The starting design is a 74-residue minibinder modelled against the biotin carboxyl carrier protein of bacterial acetyl-CoA carboxylase. All structures and binding effects described here are computed predictions, not experimental findings.

Target: MVGTFYRAPSPNVEPYVQEGDVVKEGQILCIIEAMKLMNEIESKAAGRIVKILVENGHGVEYGQPLFLIEPGR

Starting design: GNSESDAAAGFFLLIFAPLPMPSGEVDRLFEASRIMYEHATSSQRRELLDAIEARDWERARRILLDFAERIEAQ

Backbone model:
């Protein structure tokens, strides 16, 4: 496990993205808390979020896929 | 729609969990994801998605990296 996946910057705040949302390169998608640090994870691609592969508050490991993105045409 | 159906449409990129310190490996995995997006058949993409659905992260990474290596050797 490398950290904990969060959909939003704090409890009771709307998630950064939902399935079906169109995102741009550089857009913040989630946070991974590791080693007491909050790491904002930016999209490396523009496109539509097809699937969010992790539930909020669940552990993730290094190199685990987090999002499926359908690239913009 | 259903995750398998949507992903079997076959045109996706993956965003991966990084380490707190960059190692380059996550950048390589994203690149491999892009190479599969550009070059893989539907059957090859389905193999990757099966590993993801099974939460077999080691197999998913192996599929990606092996595919990318093979394409780059051509």
């Amino acid at each position: 496990m490398v950290g904990t996946f969060y959909r939003a910057p704090s409890p009771n705040v709307e998630p950064y993205v939902q399935e079906g949302d169109v995102v741009k390169e550089g857009q913040i998608l989630c946070i991974i808390e590791a080693m007491k640090l909050m790491n904002e994870i930016e999209s490396k691609a523009a496109g539509r979020i097809v699937k969010i592969l992790v539930e909020n508050g669940h552990g993730v490991e290094y190199g685990q896929p987090l999002f499926l993105i359908e690239p913009g045409r | 729609g259903n995750s398998e159906s949507d992903a079997a449409a076959g045109f996706f990129l993956l965003i991966f969990a990084p380490l707190p310190m960059p190692s380059g490996e996550v950048d390589r995995l994203f690149e491999a994801s892009r190479i599969m997006y550009e070059h893989a058949t539907s059957s090859q993409r389905r193999e990757l998605l099966d590993a993801i659905e099974a939460r077999d992260w080691e197999r998913a990474r192996r599929i990606l990296l092996d595919f990318a290596e093979r394409i780059e050797a051509q």

The binder lays a strand alongside one of the target's. Backbone hydrogen bonds link binder Leu13, Ile15 and Ala17 to the target's stretch from Gly63 to Ile69. The binder's first helix meets target Tyr62, Lys44, Ala45 and Pro71, with Asp27 forming a salt bridge to Lys44. Binder Ile52 and Trp57 both rest on target Pro65.

## Variant 1: A9L/L13M/M21G

Binder Leu13 pairs with target Ile69 and packs on Pro71, while Ala9 and Met21 make no steady contact. If we introduce A9L/L13M/M21G, we see tighter predicted binding. Met13 only grazes target Phe67 and Leu68, the other two positions stay clear, and binder Pro22 gains a backbone hydrogen bond to target Tyr62. No single mutation can be credited, and all three carry forward.

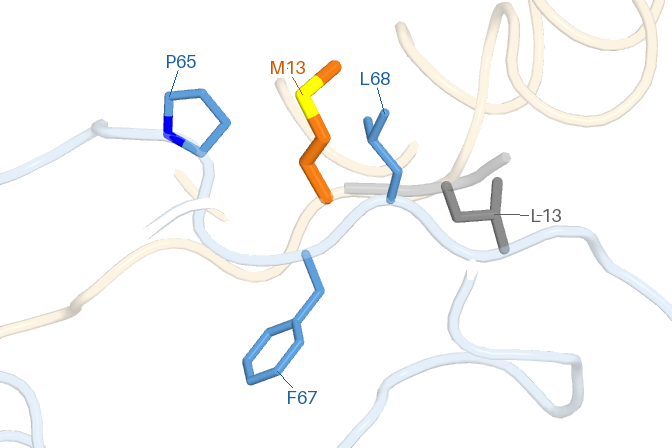
L13M near target Pro65, Phe67 and Leu68, with the old side chain gray, the new one orange and target residues blue. Only one of the repeated predictions is pictured each time, with dashes for its possible hydrogen bonds; only those that persist from model to model count as bonds in the text.

## Variant 2: L14Y/F16Y/F30Q

Binder Leu14 and Phe16 now only brush the target, while Phe30 packs on its Lys44 and Ala45. In the L14Y/F16Y/F30Q variant, the modelled bond is weaker than in the best design so far. Tyr14 hydrogen-bonds to the Lys44 backbone, but Tyr16 finds no steady partner and Gln30 loses Ala45. The added hydrogen bond may not repay the lost packing.

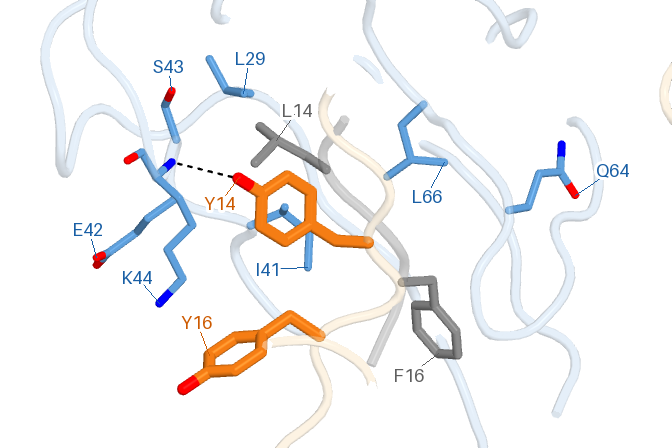
L14Y and F16Y, with target residues including Lys44, Gln64 and Leu66.

## Variant 3: S3D/F11Y/P18A

Of these binder residues, only Phe11 steadily touches the target, at Val50 and Glu70. Judged against the best design so far, this variant's predicted hold is firmer. Tyr11 merely skims Glu70, but Ala18 makes a backbone hydrogen bond to target Asn39, which binder Pro20 now also touches. Replacing proline frees a backbone NH and loosens the loop, which may help, though the mutations are not tested separately. All three are kept.

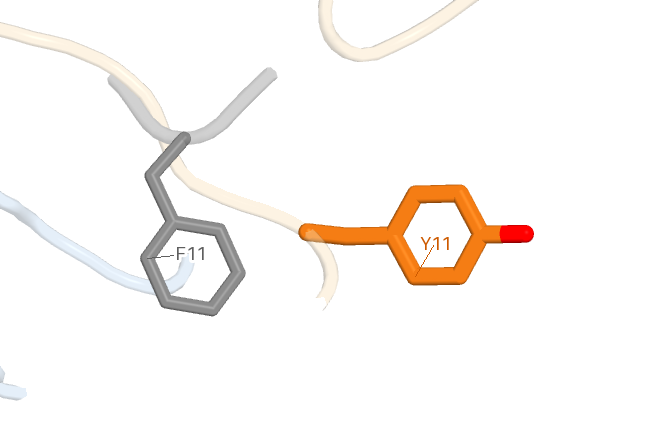
F11Y, with no target residue close enough to be drawn.

## Variant 4: F16V

Binder Phe16 lies across target Gly63, Gln64 and Pro65. The computed outcome of F16V for engagement of the target is a loss. Valine touches the same residues, but binder Ala18 loses its bond to Asn39 and Leu19 leaves Tyr62. A broad ring probably seats this segment better than a small, branched side chain.

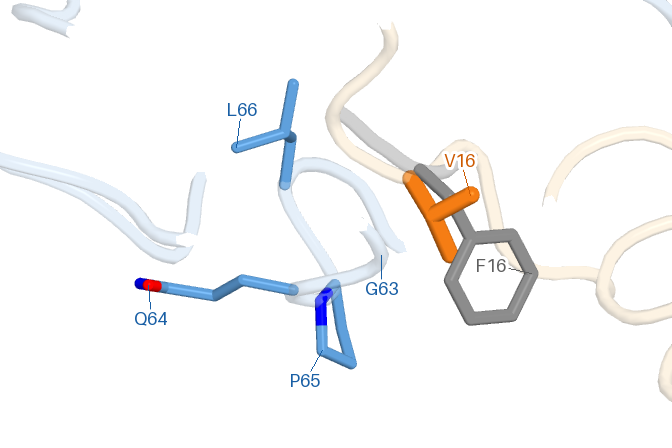
F16V beside target Gly63, Gln64, Pro65 and Leu66.

## Variant 5: F16Y/V26F/Y37R

Along with Phe16, this changes binder Val26, which rests on target Tyr62, and Tyr37, which rests on Pro71. With these mutations, we see much looser predicted binding. Tyr16 barely reaches the target, Phe26 trades Tyr62 for Lys44, and Arg37 stays on Pro71. The extra hydroxyl and the bulkier ring may both disturb the fit.

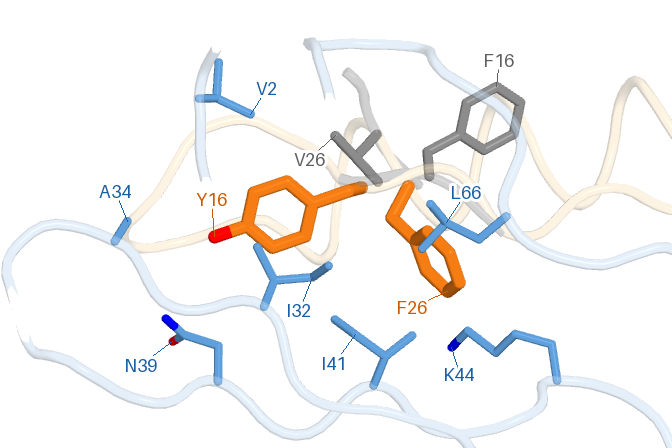
F16Y and V26F, with target residues including Ile41, Lys44 and Leu66.

## Variant 6: F16A/A17G/E25D

Next to Phe16, binder Ala17 bonds to the backbone of target Gly63 and Gln64 and packs on Leu66. Binder Glu25 leans on Tyr62. In this variant, the modelled bond is far weaker than in the best design so far. Asp25 hydrogen-bonds to Tyr62, but the pose shifts, and Gly17 and Met13 lack the backbone pairing seen in the best design. Removing a ring and adding flexible glycine plausibly unseats the strand.

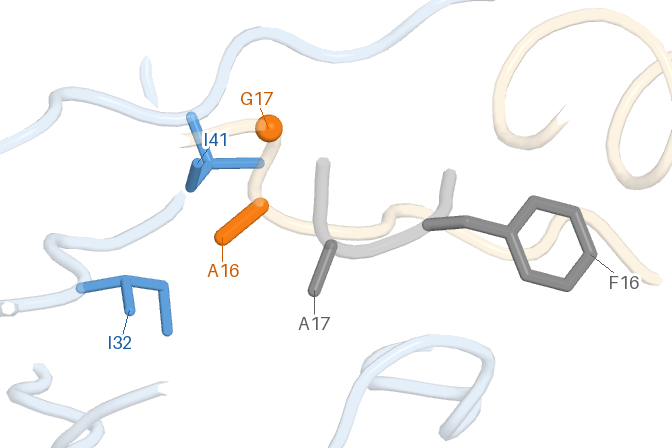
F16A and A17G near target Ile32 and Ile41.

## Variant 7: P20E/S23W/Y37I

Binder Pro20 packs on target Asn39, Ser23 hydrogen-bonds to Tyr62, and Tyr37 covers Pro71. Against the best design so far, the predicted hold is much looser. Glu20 and Trp23 make no steady contact, and Ile37 hardly reaches Pro71. All three sites give something up, so the cost may be shared.

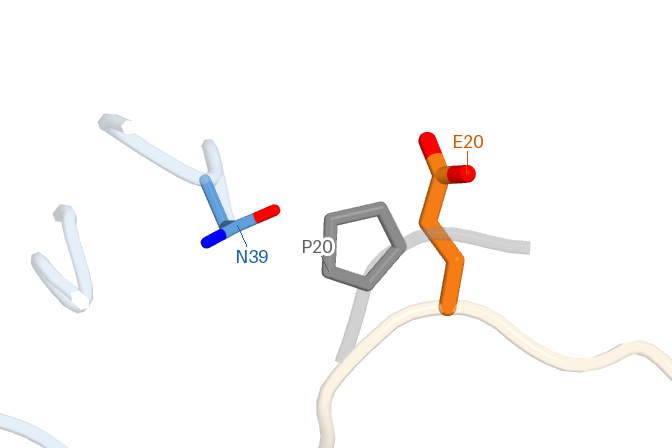
P20E near target Asn39.

## Variant 8: F12W/Y37R/R61M

Binder Phe12 sits on target Leu68, Tyr37 on Pro71, and Arg61 lightly touches the loop around Gly63. The computed outcome for engagement is a large loss. Yet Trp12 adds target Val50, Arg37 keeps Pro71 and Met61 packs on Gly63. Apart from the loss of binder Ala18's bond to Asn39, the contacts offer little explanation.

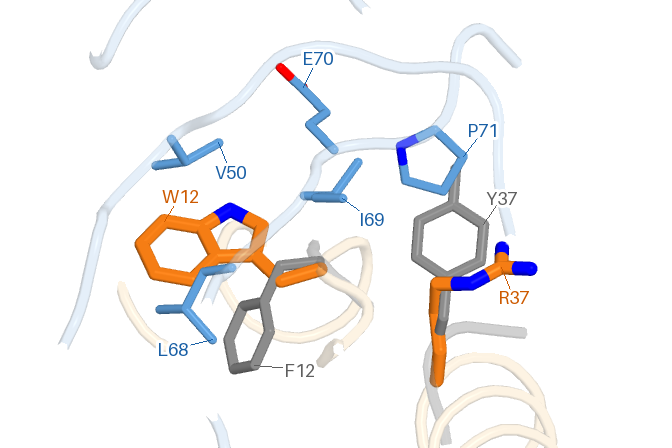
F12W and Y37R, with target residues including Val50, Leu68 and Pro71.

## Variant 9: F16Q/V26M/F30T

Binder Phe16, Val26 and Phe30 supply nonpolar packing on the target's Gly63 to Pro65, Tyr62, and Lys44 and Ala45, respectively. If we introduce F16Q/V26M/F30T, predicted binding is far looser. Met26 keeps Tyr62, but the pose shifts, Gln16 moves to target Ile41 and Thr30 loses Ala45. Smaller polar groups seem poor substitutes for the two rings.

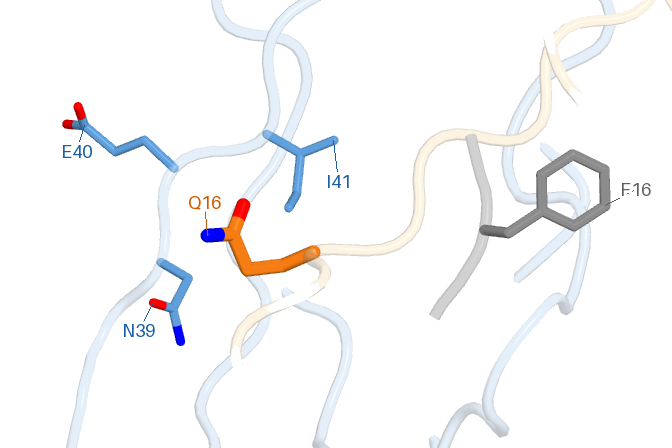
F16Q near target Asn39, Glu40 and Ile41.

## Variant 10: R55I

Binder Arg55, in a loop, just brushes target Leu53. In the R55I variant, the modelled bond is weaker than in the best design so far. Ile55 makes no steady contact. Arginine's reach and ability to donate hydrogen bonds may matter, though so faint a contact is thin evidence.

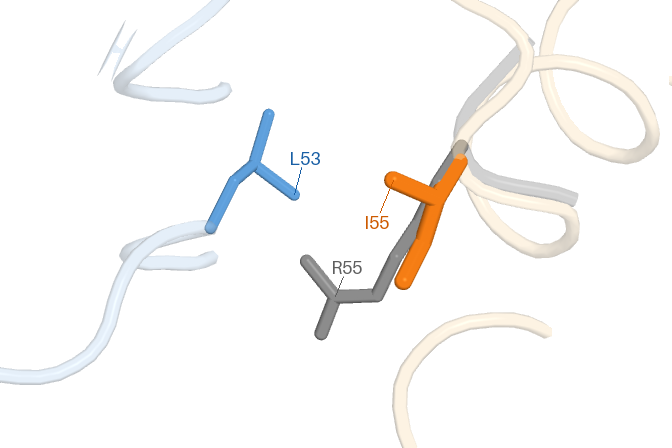
R55I near target Leu53.

## Variant 11: F16I

Here binder Phe16, spanning target Gly63 to Pro65, changes alone. Judged against the best design so far, the F16I variant's predicted hold is looser. Ile16 keeps only Pro65, the pose shifts, and binder Ala17 loses its backbone bond to Gly63. As with valine, hydrophobicity without a flat ring appears insufficient.

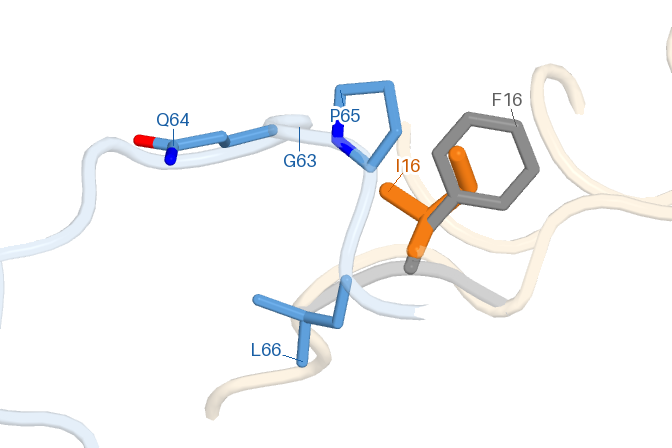
F16I beside target Gly63, Gln64, Pro65 and Leu66.

## Variant 12: F30I

Binder Phe30 spans target Lys44 and Ala45. The computed outcome of F30I for engagement is a large loss. Ile30 reaches only Lys44, and binder Asp27's salt bridge to that lysine disappears. The ring probably covers the lysine's hydrocarbon stem and Ala45 together, steadying the charged tip for its partner.

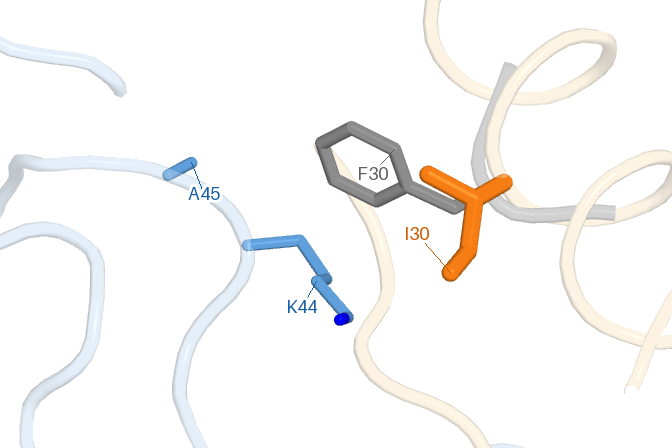
F30I beside target Lys44 and Ala45.

## Variant 13: A7Y

Binder Ala7, in the N-terminal loop, has no steady target contact. If we introduce A7Y, we see tighter predicted binding. Tyr7 packs on target Val50 and Leu68, likely covering a nonpolar patch that alanine is too short to reach. The gain comes even though binder Asp6 now lies near the like charge of target Glu70. A7Y carries forward.

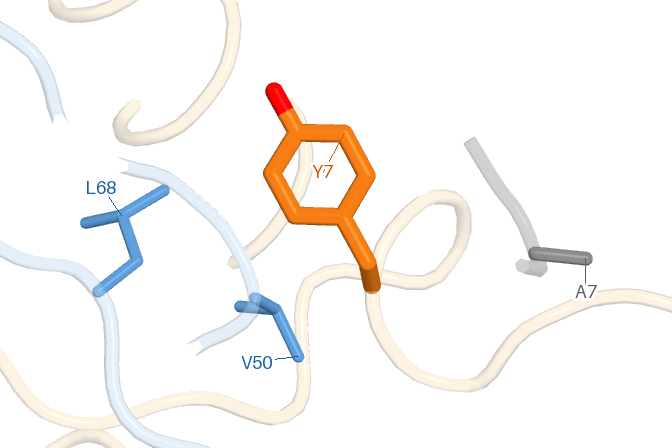
A7Y with target Val50 and Leu68.

## Variant 14: L19R/L29V/F30L

Binder Leu19 packs on target Val2 and Tyr62, binder Leu29 grazes Gly63, and Phe30 covers Lys44 and Ala45. This variant's modelled bond is far weaker than in the best design so far. The pose shifts, Arg19 loses Val2, Val29 makes no steady contact and Leu30 misses Ala45. Every replacement of Phe30 tried so far loses Ala45, suggesting that the ring's reach matters.

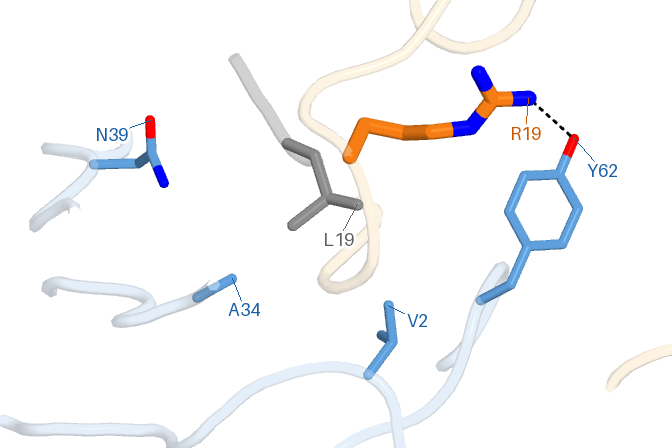
L19R with target Val2, Ala34, Asn39 and Tyr62.

## Variant 15: A17L/A18V/Y37F

Binder Ala17 pairs with target Gly63 and Gln64, Ala18 now only skims the surface, and Tyr37 lies on Pro71. Compared with the best design so far, the predicted hold is much looser. Phe37 keeps Pro71 and Val18 barely touches Tyr62, but Leu17 loses the backbone bonds. Added bulk may keep the two backbones apart.

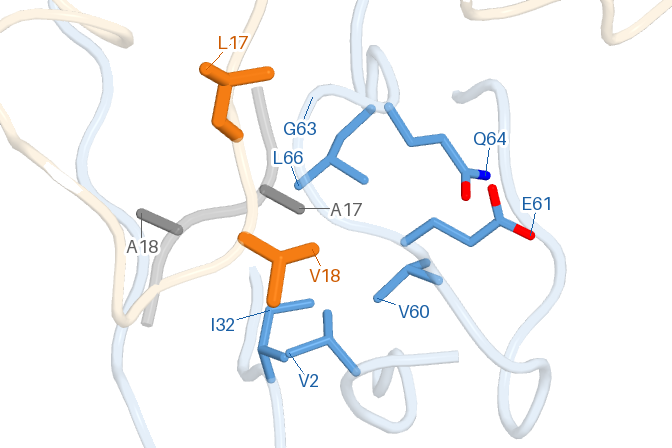
A17L and A18V, with target residues including Gly63, Gln64 and Leu66.

## Variant 16: F16N/A18S/F30D

Binder Phe16 covers target Gly63 to Pro65, Ala18 brushes Ile32, Ile41 and Tyr62, and Phe30 covers Lys44 and Ala45. The computed outcome for engagement is a large loss. The pose shifts, Ser18 meets target Asn39 and Asn16 barely touches anything. Asp30 touches Lys44 without forming a salt bridge, suggesting that opposite charge does not replace the ring's packing.

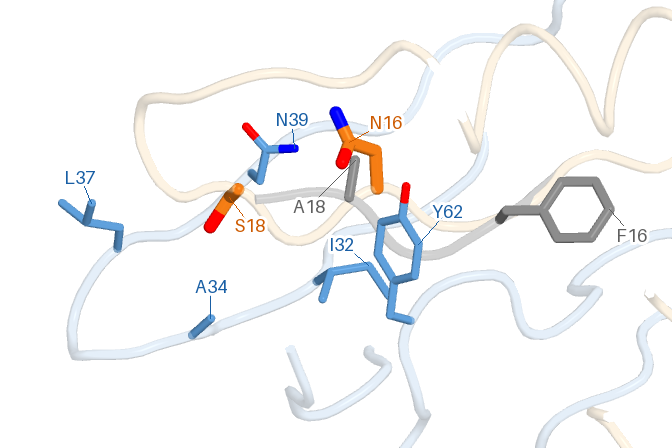
F16N and A18S, with target residues including Ile32, Asn39 and Tyr62.

## Variant 17: M13Y

Binder Met13 pairs with target Ile69 and packs on Pro71. With M13Y, we see looser predicted binding. Tyr13 keeps both interactions and adds target Ala45, so the contacts do not explain the result.

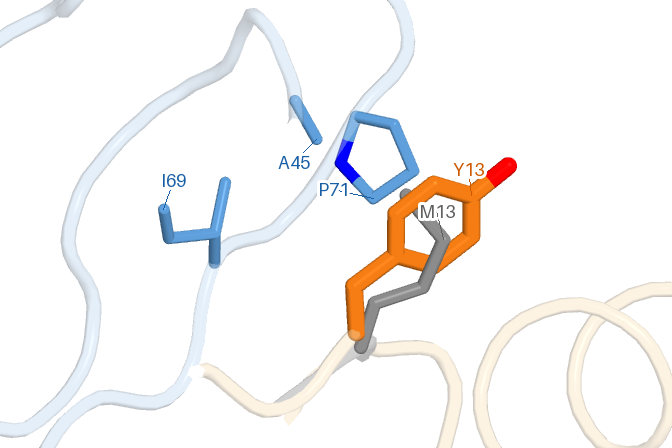
M13Y with target Ala45, Ile69 and Pro71.

## What the target wants from a binder

The best design overall is variant 13, which combines S3D/A7Y/A9L/F11Y/L13M/P18A/M21G and is predicted to bind far better than the start, with a confidently modelled interface.

Final design: GNDESDYALGYFMLIFAALPGPSGEVDRLFEASRIMYEHATSSQRRELLDAIEARDWERARRILLDFAERIEAQ

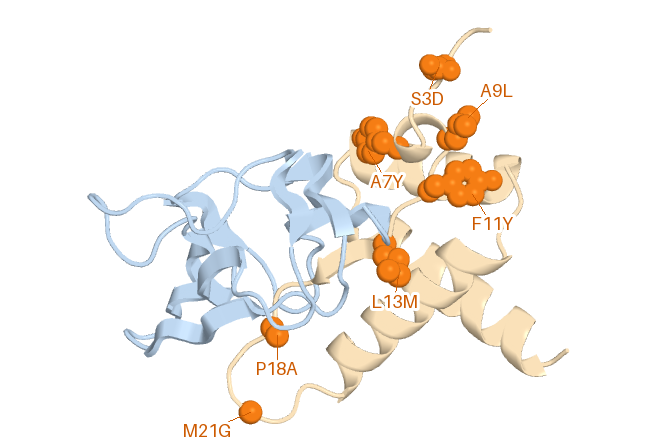
The final complex, with the target pale blue, the binder pale orange and side chains that differ from the start as orange spheres.

The predictions favor a binder whose Met13, Ile15 and Ala17 pair backbone to backbone with the target between Gly63 and Ile69, with Ile15 packing widely and position 17 probably best left as alanine. The clearest side-chain preferences come from single mutations: phenylalanine at 16 over target Gly63 to Pro65, phenylalanine at 30 over Lys44 and Ala45, and tyrosine at 7 over Val50 and Leu68. Arginine is also favored over isoleucine at 55, and methionine over tyrosine at 13.

Binder Leu19 and Val26 on target Tyr62, Tyr37 on Pro71, and the Asp27 salt bridge to Lys44 support the modelled interface, though none is tested alone. The predictions argue against branched or polar substitutes for Phe16 and Phe30, against changes that disrupt the strand pairing, and against assuming that an extra contact means a better design.